# Minibinder mutations against a Poribacteria oxidoreductase domain

The target was a Gfo/Idh/MocA-like oxidoreductase N-terminal domain-containing protein from a Poribacteria bacterium.

Target sequence: MTLKWGVLGAGSVAQRRAMPAINKAKNAELHALLSRNTDRAKQLADEYGAIKAYTTVDALLADDALDAIYISTPVHLHCEQVVAAAERGLHVLCDKPMALTPQE

Starting binder: MTEKELIRELFRVLMKSYNMEEKELNSKLFDIIVKFRKDNGMPVTEEAAKELTNKVINKMDDMDPYDDTYEVLEDLVDIVKQ

Predicted structure:
Amino acid sequence: MTLKWGVLGAGSVAQRRAMPAINKAKNAELHALLSRNTDRAKQLADEYGAIKAYTTVDALLADDALDAIYISTPVHLHCEQVVAAAERGLHVLCDKPMALTPQE
Amino acid sequence: MTEKELIRELFRVLMKSYNMEEKELNSKLFDIIVKFRKDNGMPVTEEAAKELTNKVINKMDDMDPYDDTYEVLEDLVDIVKQ
């Protein structure tokens, strides 16, 4: 069974690490990502193979196809974003510094 | 508007930006940038303010979990002062 992931926070670390890792995992699929600029969101979705690109958290979390959310935003936003995702019944994984990355 | 007030306004927008429609985000940042630059005697054109708004949004959007938020806000101030 393949879990469909949304990526909240498409910054440098997400682009280098989280999104490629999701694409490499056999049981995961990068379904959606969020960038607050429409052109950037579309560009990143094309580059990393995401099916959907969103500009707001509400739009991302409303996507019925998602099973899980990977949060890679600044840490001070994590609490509210985790709560919002959990209220929608999504699995949540938060990126913390050094917790994501084996340097490979 | 002072730099301290600018940092405060940028932080407020940063905290809300993931829940704002893109048009609303652009408009709020544009207005903040125009007001700061006018209040400080800096040049203001529509084209320059739009360019600076895009730079601010892209910098916010590129933030990582372990970035120091205050250091990023100072970088945003530097963008607004360009």

All structures and binding changes described here were predicted by computer, not measured in the lab.

## Methionine 20 to histidine, methionine 63 to serine

After these mutations, the binder was predicted to hold the target far more loosely than the incumbent, the starting design, did. Both were loop residues: Met20 had grazed target Thr55 and Thr56, and Met63 had rested against target Pro74. Serine may have been too small to cover that proline, but the candidate had no reliable placement to inspect.

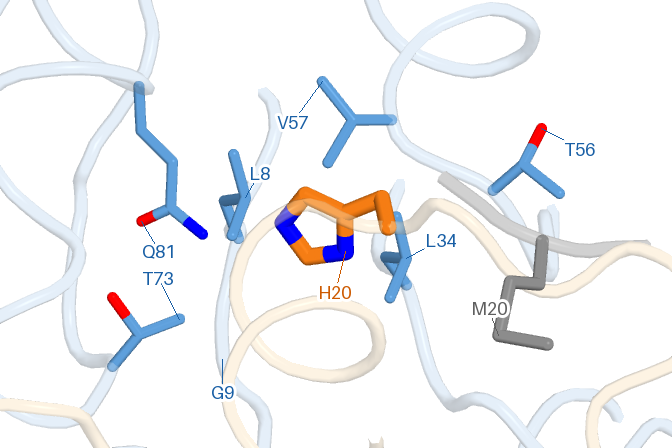
Methionine 20 to histidine, laid onto the incumbent's pose near target Thr56 and Val57, with the old side chain gray, the new one orange and target residues blue. The close-ups each come from a single predicted structure, whose polar contacts are dashed; some don't hold up in repeat predictions, and the text doesn't count them.

## Glutamate 21 to proline, lysine 23 to glutamate, tyrosine 66 to aspartate

Once these were made, the binder was expected to grip about as tightly as the incumbent, which stayed. Position 21 still brushed target Thr56, and position 23 remained off the interface. Loop residue Tyr66 had leaned on target Val13 and Pro97; aspartate only skimmed Pro97, suggesting the ring was dispensable.

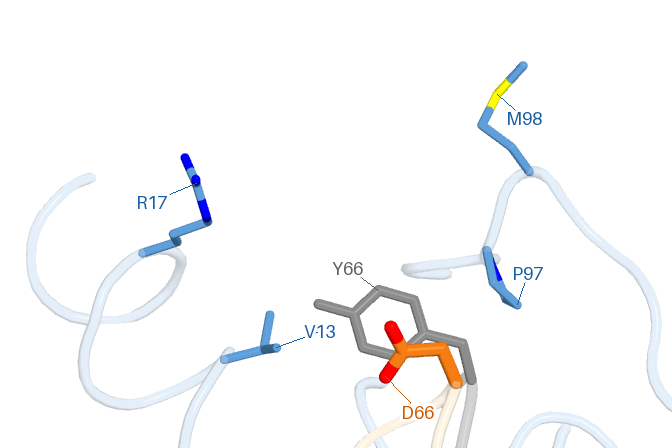
Tyrosine 66 to aspartate, with target Val13 and Pro97.

## Leucine 14 to lysine, asparagine 54 to aspartate

The computed call on this pair was strongly unfavorable, and the binding arrangement was uncertain. Leu14, in the first helix, had lightly touched target Arg36, His76 and Leu77, while Asn54, in the third, had grazed target Asn37. Lysine's positive charge may have been unwelcome near Arg36.

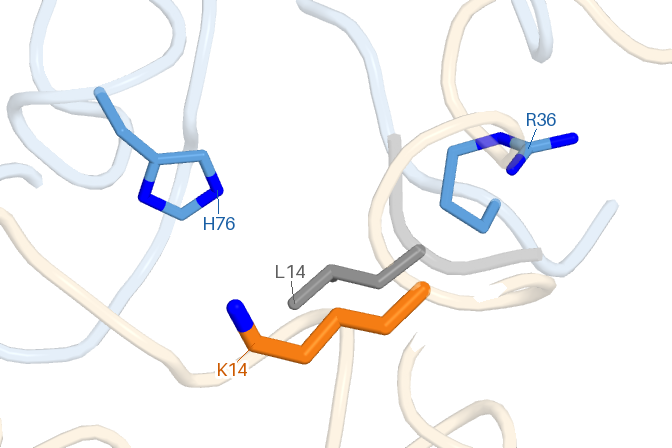
Leucine 14 to lysine, with target Arg36 and His76.

## Aspartate 61 to glutamate, aspartate 64 to isoleucine

With these mutations, the modelled hold was far looser than the incumbent's, and no dependable pose emerged. Asp61, in the third helix, had hydrogen-bonded to target Ser35 and the Arg36 backbone, and formed salt bridges with Arg36 and Arg40. Loop residue Asp64 had hydrogen-bonded to the backbone of target Ser12 and Val13. Glutamate's extra length could have upset the first network, and isoleucine's side chain cannot hydrogen-bond.

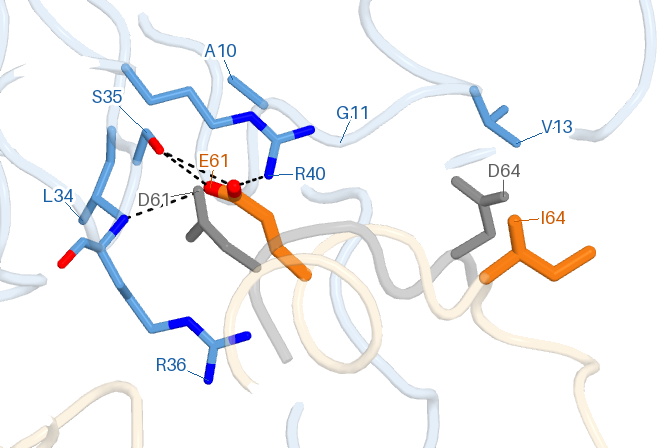
Aspartate 61 to glutamate and aspartate 64 to isoleucine, with target Val13, Ser35, Arg36 and Arg40.

## Tyrosine 66 to aspartate, threonine 69 to histidine

This candidate was expected to grip about as tightly as the incumbent and was not kept. Asp66 made no lasting contact, while in the fourth helix His69 lay against target His76 without threonine's hydrogen bond. New contacts from binder Asp64 to target Ser12 and binder Pro65 to target Val13 may have compensated.

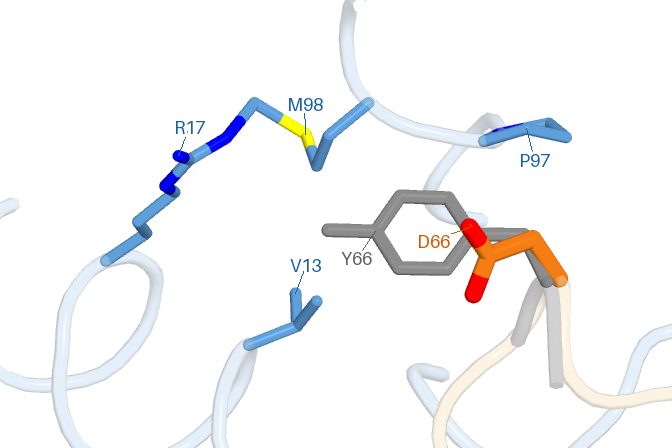
Tyrosine 66 to aspartate, with target Val13, Arg17 and Pro97.

## Leucine 25 to lysine, aspartate 61 to glutamate

The predicted effect on binding was strongly unfavorable, leaving the binder's placement unresolved. Leu25, in the second helix, had pressed against target Arg36, so lysine could have brought like charges together. Lengthening Asp61 may also have displaced its carboxylate.

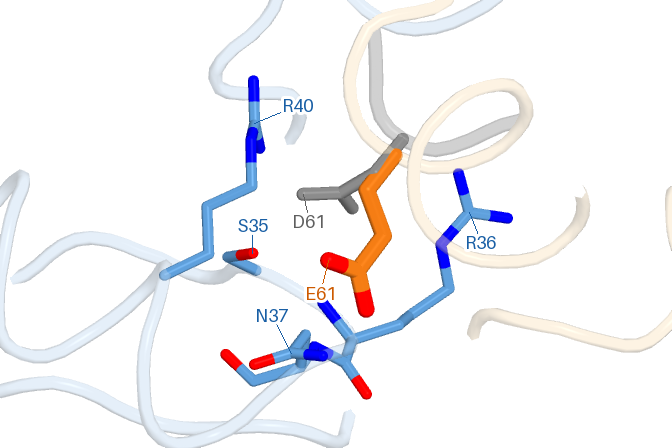
Aspartate 61 to glutamate, laid onto the incumbent's pose beside target Ser35, Arg36 and Arg40.

## Asparagine 58 to serine, aspartate 61 to leucine

After these mutations, the binder was predicted to hold on far more loosely than the incumbent, without a trustworthy pose. Asn58 had only skimmed target Asn37 and Arg40. The likelier cause was leucine, which could not reproduce Asp61's salt bridges or side-chain hydrogen bonds.

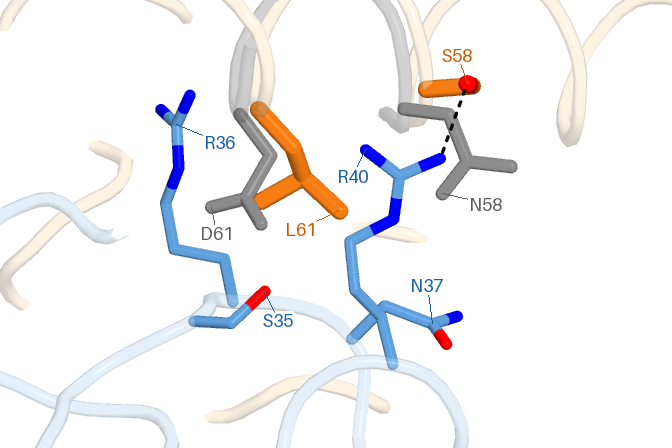
Asparagine 58 to serine and aspartate 61 to leucine, with target Ser35, Arg36, Asn37 and Arg40.

## Tyrosine 18 to histidine, methionine 20 to glutamate, glutamate 21 to histidine

Once these were made, the expected grip was far weaker than the incumbent's, and the pose was doubtful. Tyr18, in the first helix, had nestled among target Leu8, Leu34, Arg36, Val57, Thr73 and Leu77, hydrogen-bonding to Arg36 and the Val57 backbone. The smaller, more polar histidine probably suited this largely hydrophobic pocket poorly. Positions 20 and 21 had been peripheral.

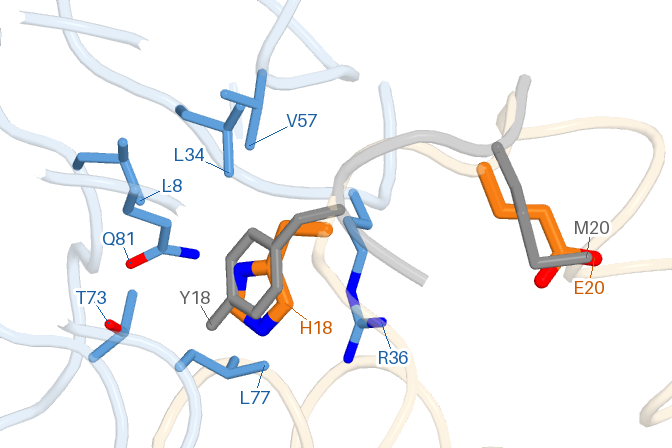
Tyrosine 18 to histidine and methionine 20 to glutamate, with target Leu8, Leu34, Val57 and Leu77.

## Leucine 14 to valine, tyrosine 18 to glutamine, proline 65 to leucine

The computed call was unfavorable, with no credible complex. Glutamine removed the aromatic ring from the Tyr18 pocket, a plausible cause. However, valine also shortened a marginal contact, and leucine replaced a loop proline that had sat against target Ser72 and Asp95.

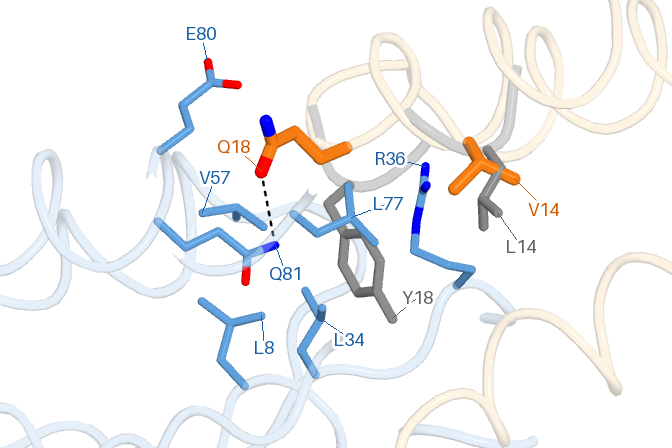
Leucine 14 to valine and tyrosine 18 to glutamine, with target Leu8, Leu34, Val57 and Leu77.

## Phenylalanine 11 to asparagine, glutamate 22 to isoleucine, leucine 25 to alanine

With these mutations, the modelled hold was looser than the incumbent's, and the placement was unreliable. Phe11 had brushed target His76, and Glu22 had hydrogen-bonded to target Thr38. Isoleucine lacked that polar group, and alanine offered target Arg36 less surface than Leu25. Losing large hydrophobic residues might also have loosened the binder's fold.

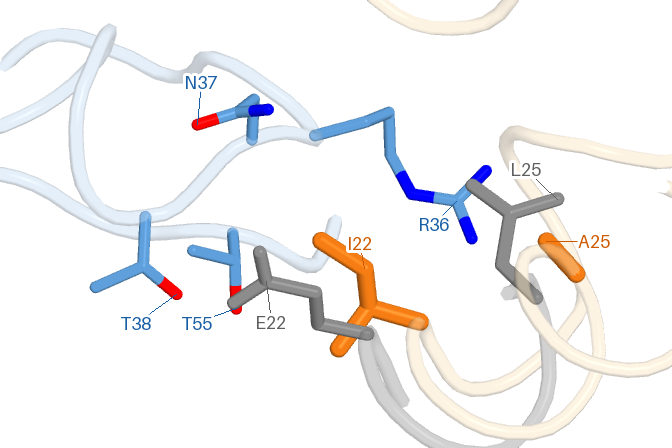
Glutamate 22 to isoleucine and leucine 25 to alanine, with target Arg36, Asn37 and Thr38.

## Leucine 14 to glutamate, aspartate 62 to tyrosine

This candidate was expected to grip far more tightly than the incumbent and replaced it. Where leucine had made only glancing contact, Glu14 lay against target His76 and hydrogen-bonded to it. In the third helix, Tyr62 gave up aspartate's salt bridge to target Arg40 and hydrogen bond to the Ser12 backbone, instead covering Gly11, Ser12 and Arg40.

Binder Phe11 also settled against target His76, while binder Met15 and Ile57 lost contacts. A polar partner for the histidine and a broad ring over the glycine could both have helped; neither was tested alone.

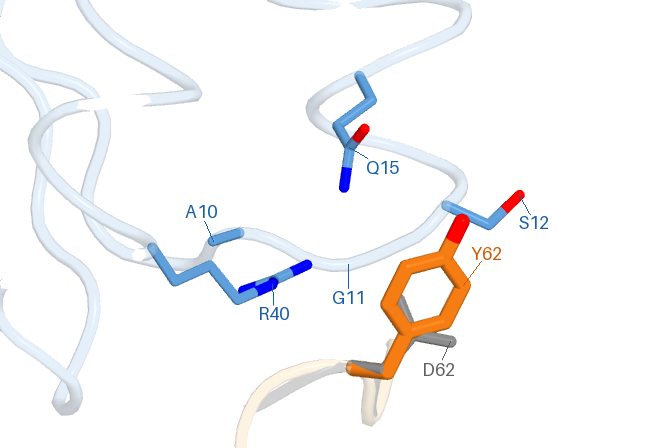
Aspartate 62 to tyrosine, with target Gly11, Ser12 and Arg40.

## Serine 17 to phenylalanine, glutamate 22 to methionine, proline 65 to glutamate

The predicted effect was favorable, and this candidate became the incumbent. Ser17 had hydrogen-bonded to target Arg36; Phe17 did so through its backbone and added nonpolar contact. Met22 left target Asn37 and Thr38 for Arg36, whose long side chain can nestle against hydrophobic groups. Pro65 had touched target Ser72, Thr73 and Asp95, whereas Glu65 hydrogen-bonded to Ser72 and the Thr73 backbone and reached Val13 and Lys96.

Elsewhere, the binder's Met20 backbone gained a hydrogen bond to target Arg36, and its Asn58 bonded to target Asn37. Binder Tyr18 lost its hydrogen bonds, and Leu25 left the arginine. No single mutation could be credited.

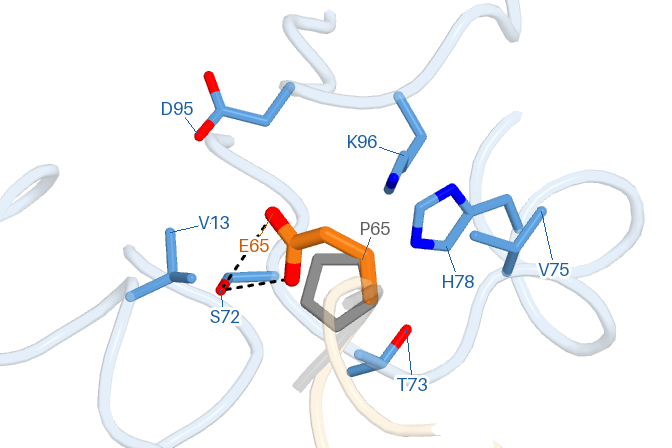
Proline 65 to glutamate, with target Val13, Ser72, Thr73 and Lys96.

## Lysine 55 to glutamate, tyrosine 62 to aspartate, glutamate 65 to proline

After these mutations, the binder was predicted to hold on more loosely than the incumbent, which stayed. Position 55 remained off the interface. Asp62 regained its salt bridge with target Arg40 but no longer covered Gly11. Pro65 lacked glutamate's hydrogen bonds, and binder Asp64 lost its own to target Ser12 and Val13. These losses apparently outweighed a new bond from binder Tyr66 to target Asp95.

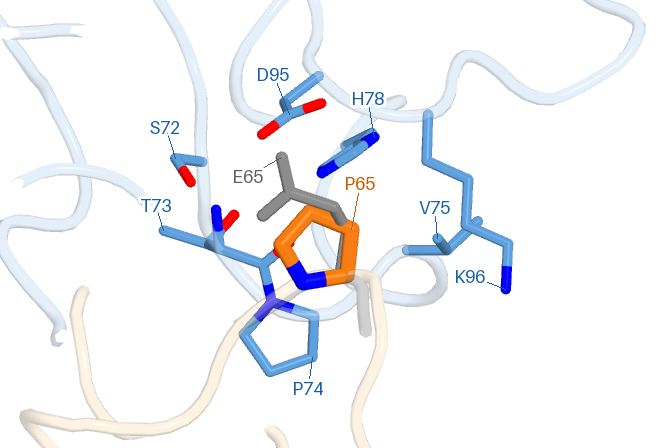
Glutamate 65 to proline, with target Ser72, Thr73, Asp95 and Lys96.

## Threonine 45 to serine, threonine 69 to leucine

Once these were made, the expected grip was far weaker than the incumbent's. Loop position 45 stayed clear of the target, and Leu69 rested on target His76 as threonine had. The contacts did not explain the drop.

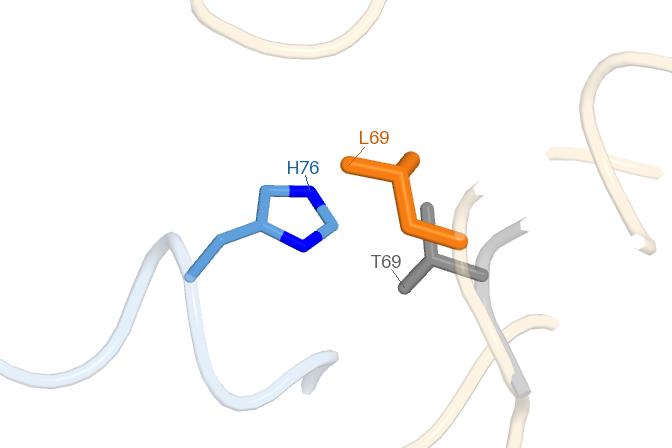
Threonine 69 to leucine, with target His76.

## Methionine 15 to serine, aspartate 61 to lysine

The computed call was strongly unfavorable, with no convincing pose. Serine shortened a first-helix residue that had touched target His76. Lysine reversed Asp61's charge beside target Arg36 and Arg40, probably turning attraction into repulsion.

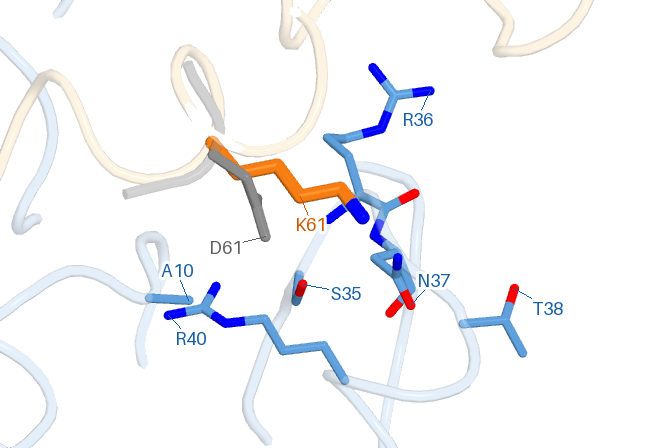
Aspartate 61 to lysine, laid onto the incumbent's pose beside target Ser35, Arg36 and Arg40.

## Threonine 45 to serine, tyrosine 66 to asparagine

With this pair, the modelled hold was tighter than the incumbent's, and both mutations were kept. Ser45 remained away from the target. Asn66 retained contact with target Val13 but lost tyrosine's contact with Lys96 and hydrogen bond to target Arg17, so the contacts did not account for the gain. Ser45's presence here suggested that Leu69 had caused the earlier drop.

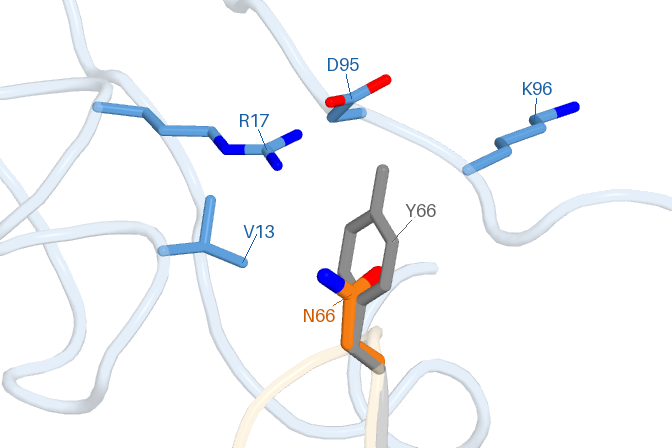
Tyrosine 66 to asparagine, with target Val13, Arg17, Asp95 and Lys96.

## The final design and the target's preferences

The best design carried Glu14, Phe17, Met22, Ser45, Tyr62, Glu65 and Asn66. It had a confidently modelled interface and was predicted to bind far better than the start.

Final binder: MTEKELIRELFRVEMKFYNMEMKELNSKLFDIIVKFRKDNGMPVSEEAAKELTNKVINKMDYMDENDDTYEVLEDLVDIVKQ

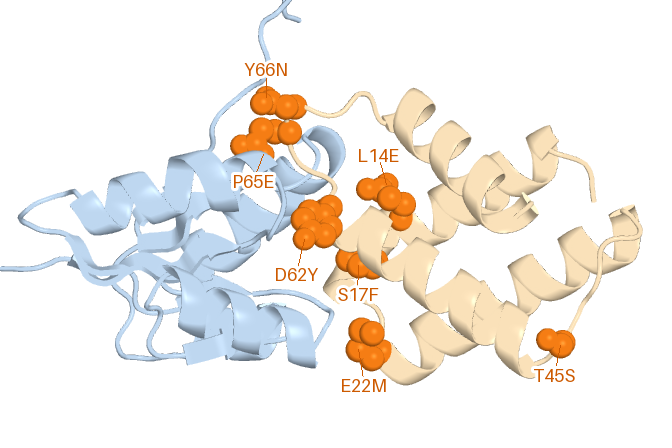
The final complex, with the target pale blue, the binder pale orange and side chains that differ from the start as orange spheres.

The predictions favored keeping binder Tyr18 in the hydrophobic pocket around target Leu8, Leu34, Val57 and Leu77, and the short, acidic Asp61 beside target Ser35, Arg36 and Arg40. Every candidate replacing either fared worse, though always alongside other mutations.

They also favored hydrophobic side chains at binder positions 17 and 22 against target Arg36, glutamate at 14 for target His76, and an aromatic ring at 62 over target Gly11. In the loop, they favored hydrogen-bonding carboxylates at 64 and 65, facing target Ser12, Val13 and Ser72, while position 66 did not need a ring. The changes to avoid, on the same predicted evidence, were lysine near the target's arginines, smaller polar residues at 18 and probably leucine at 69.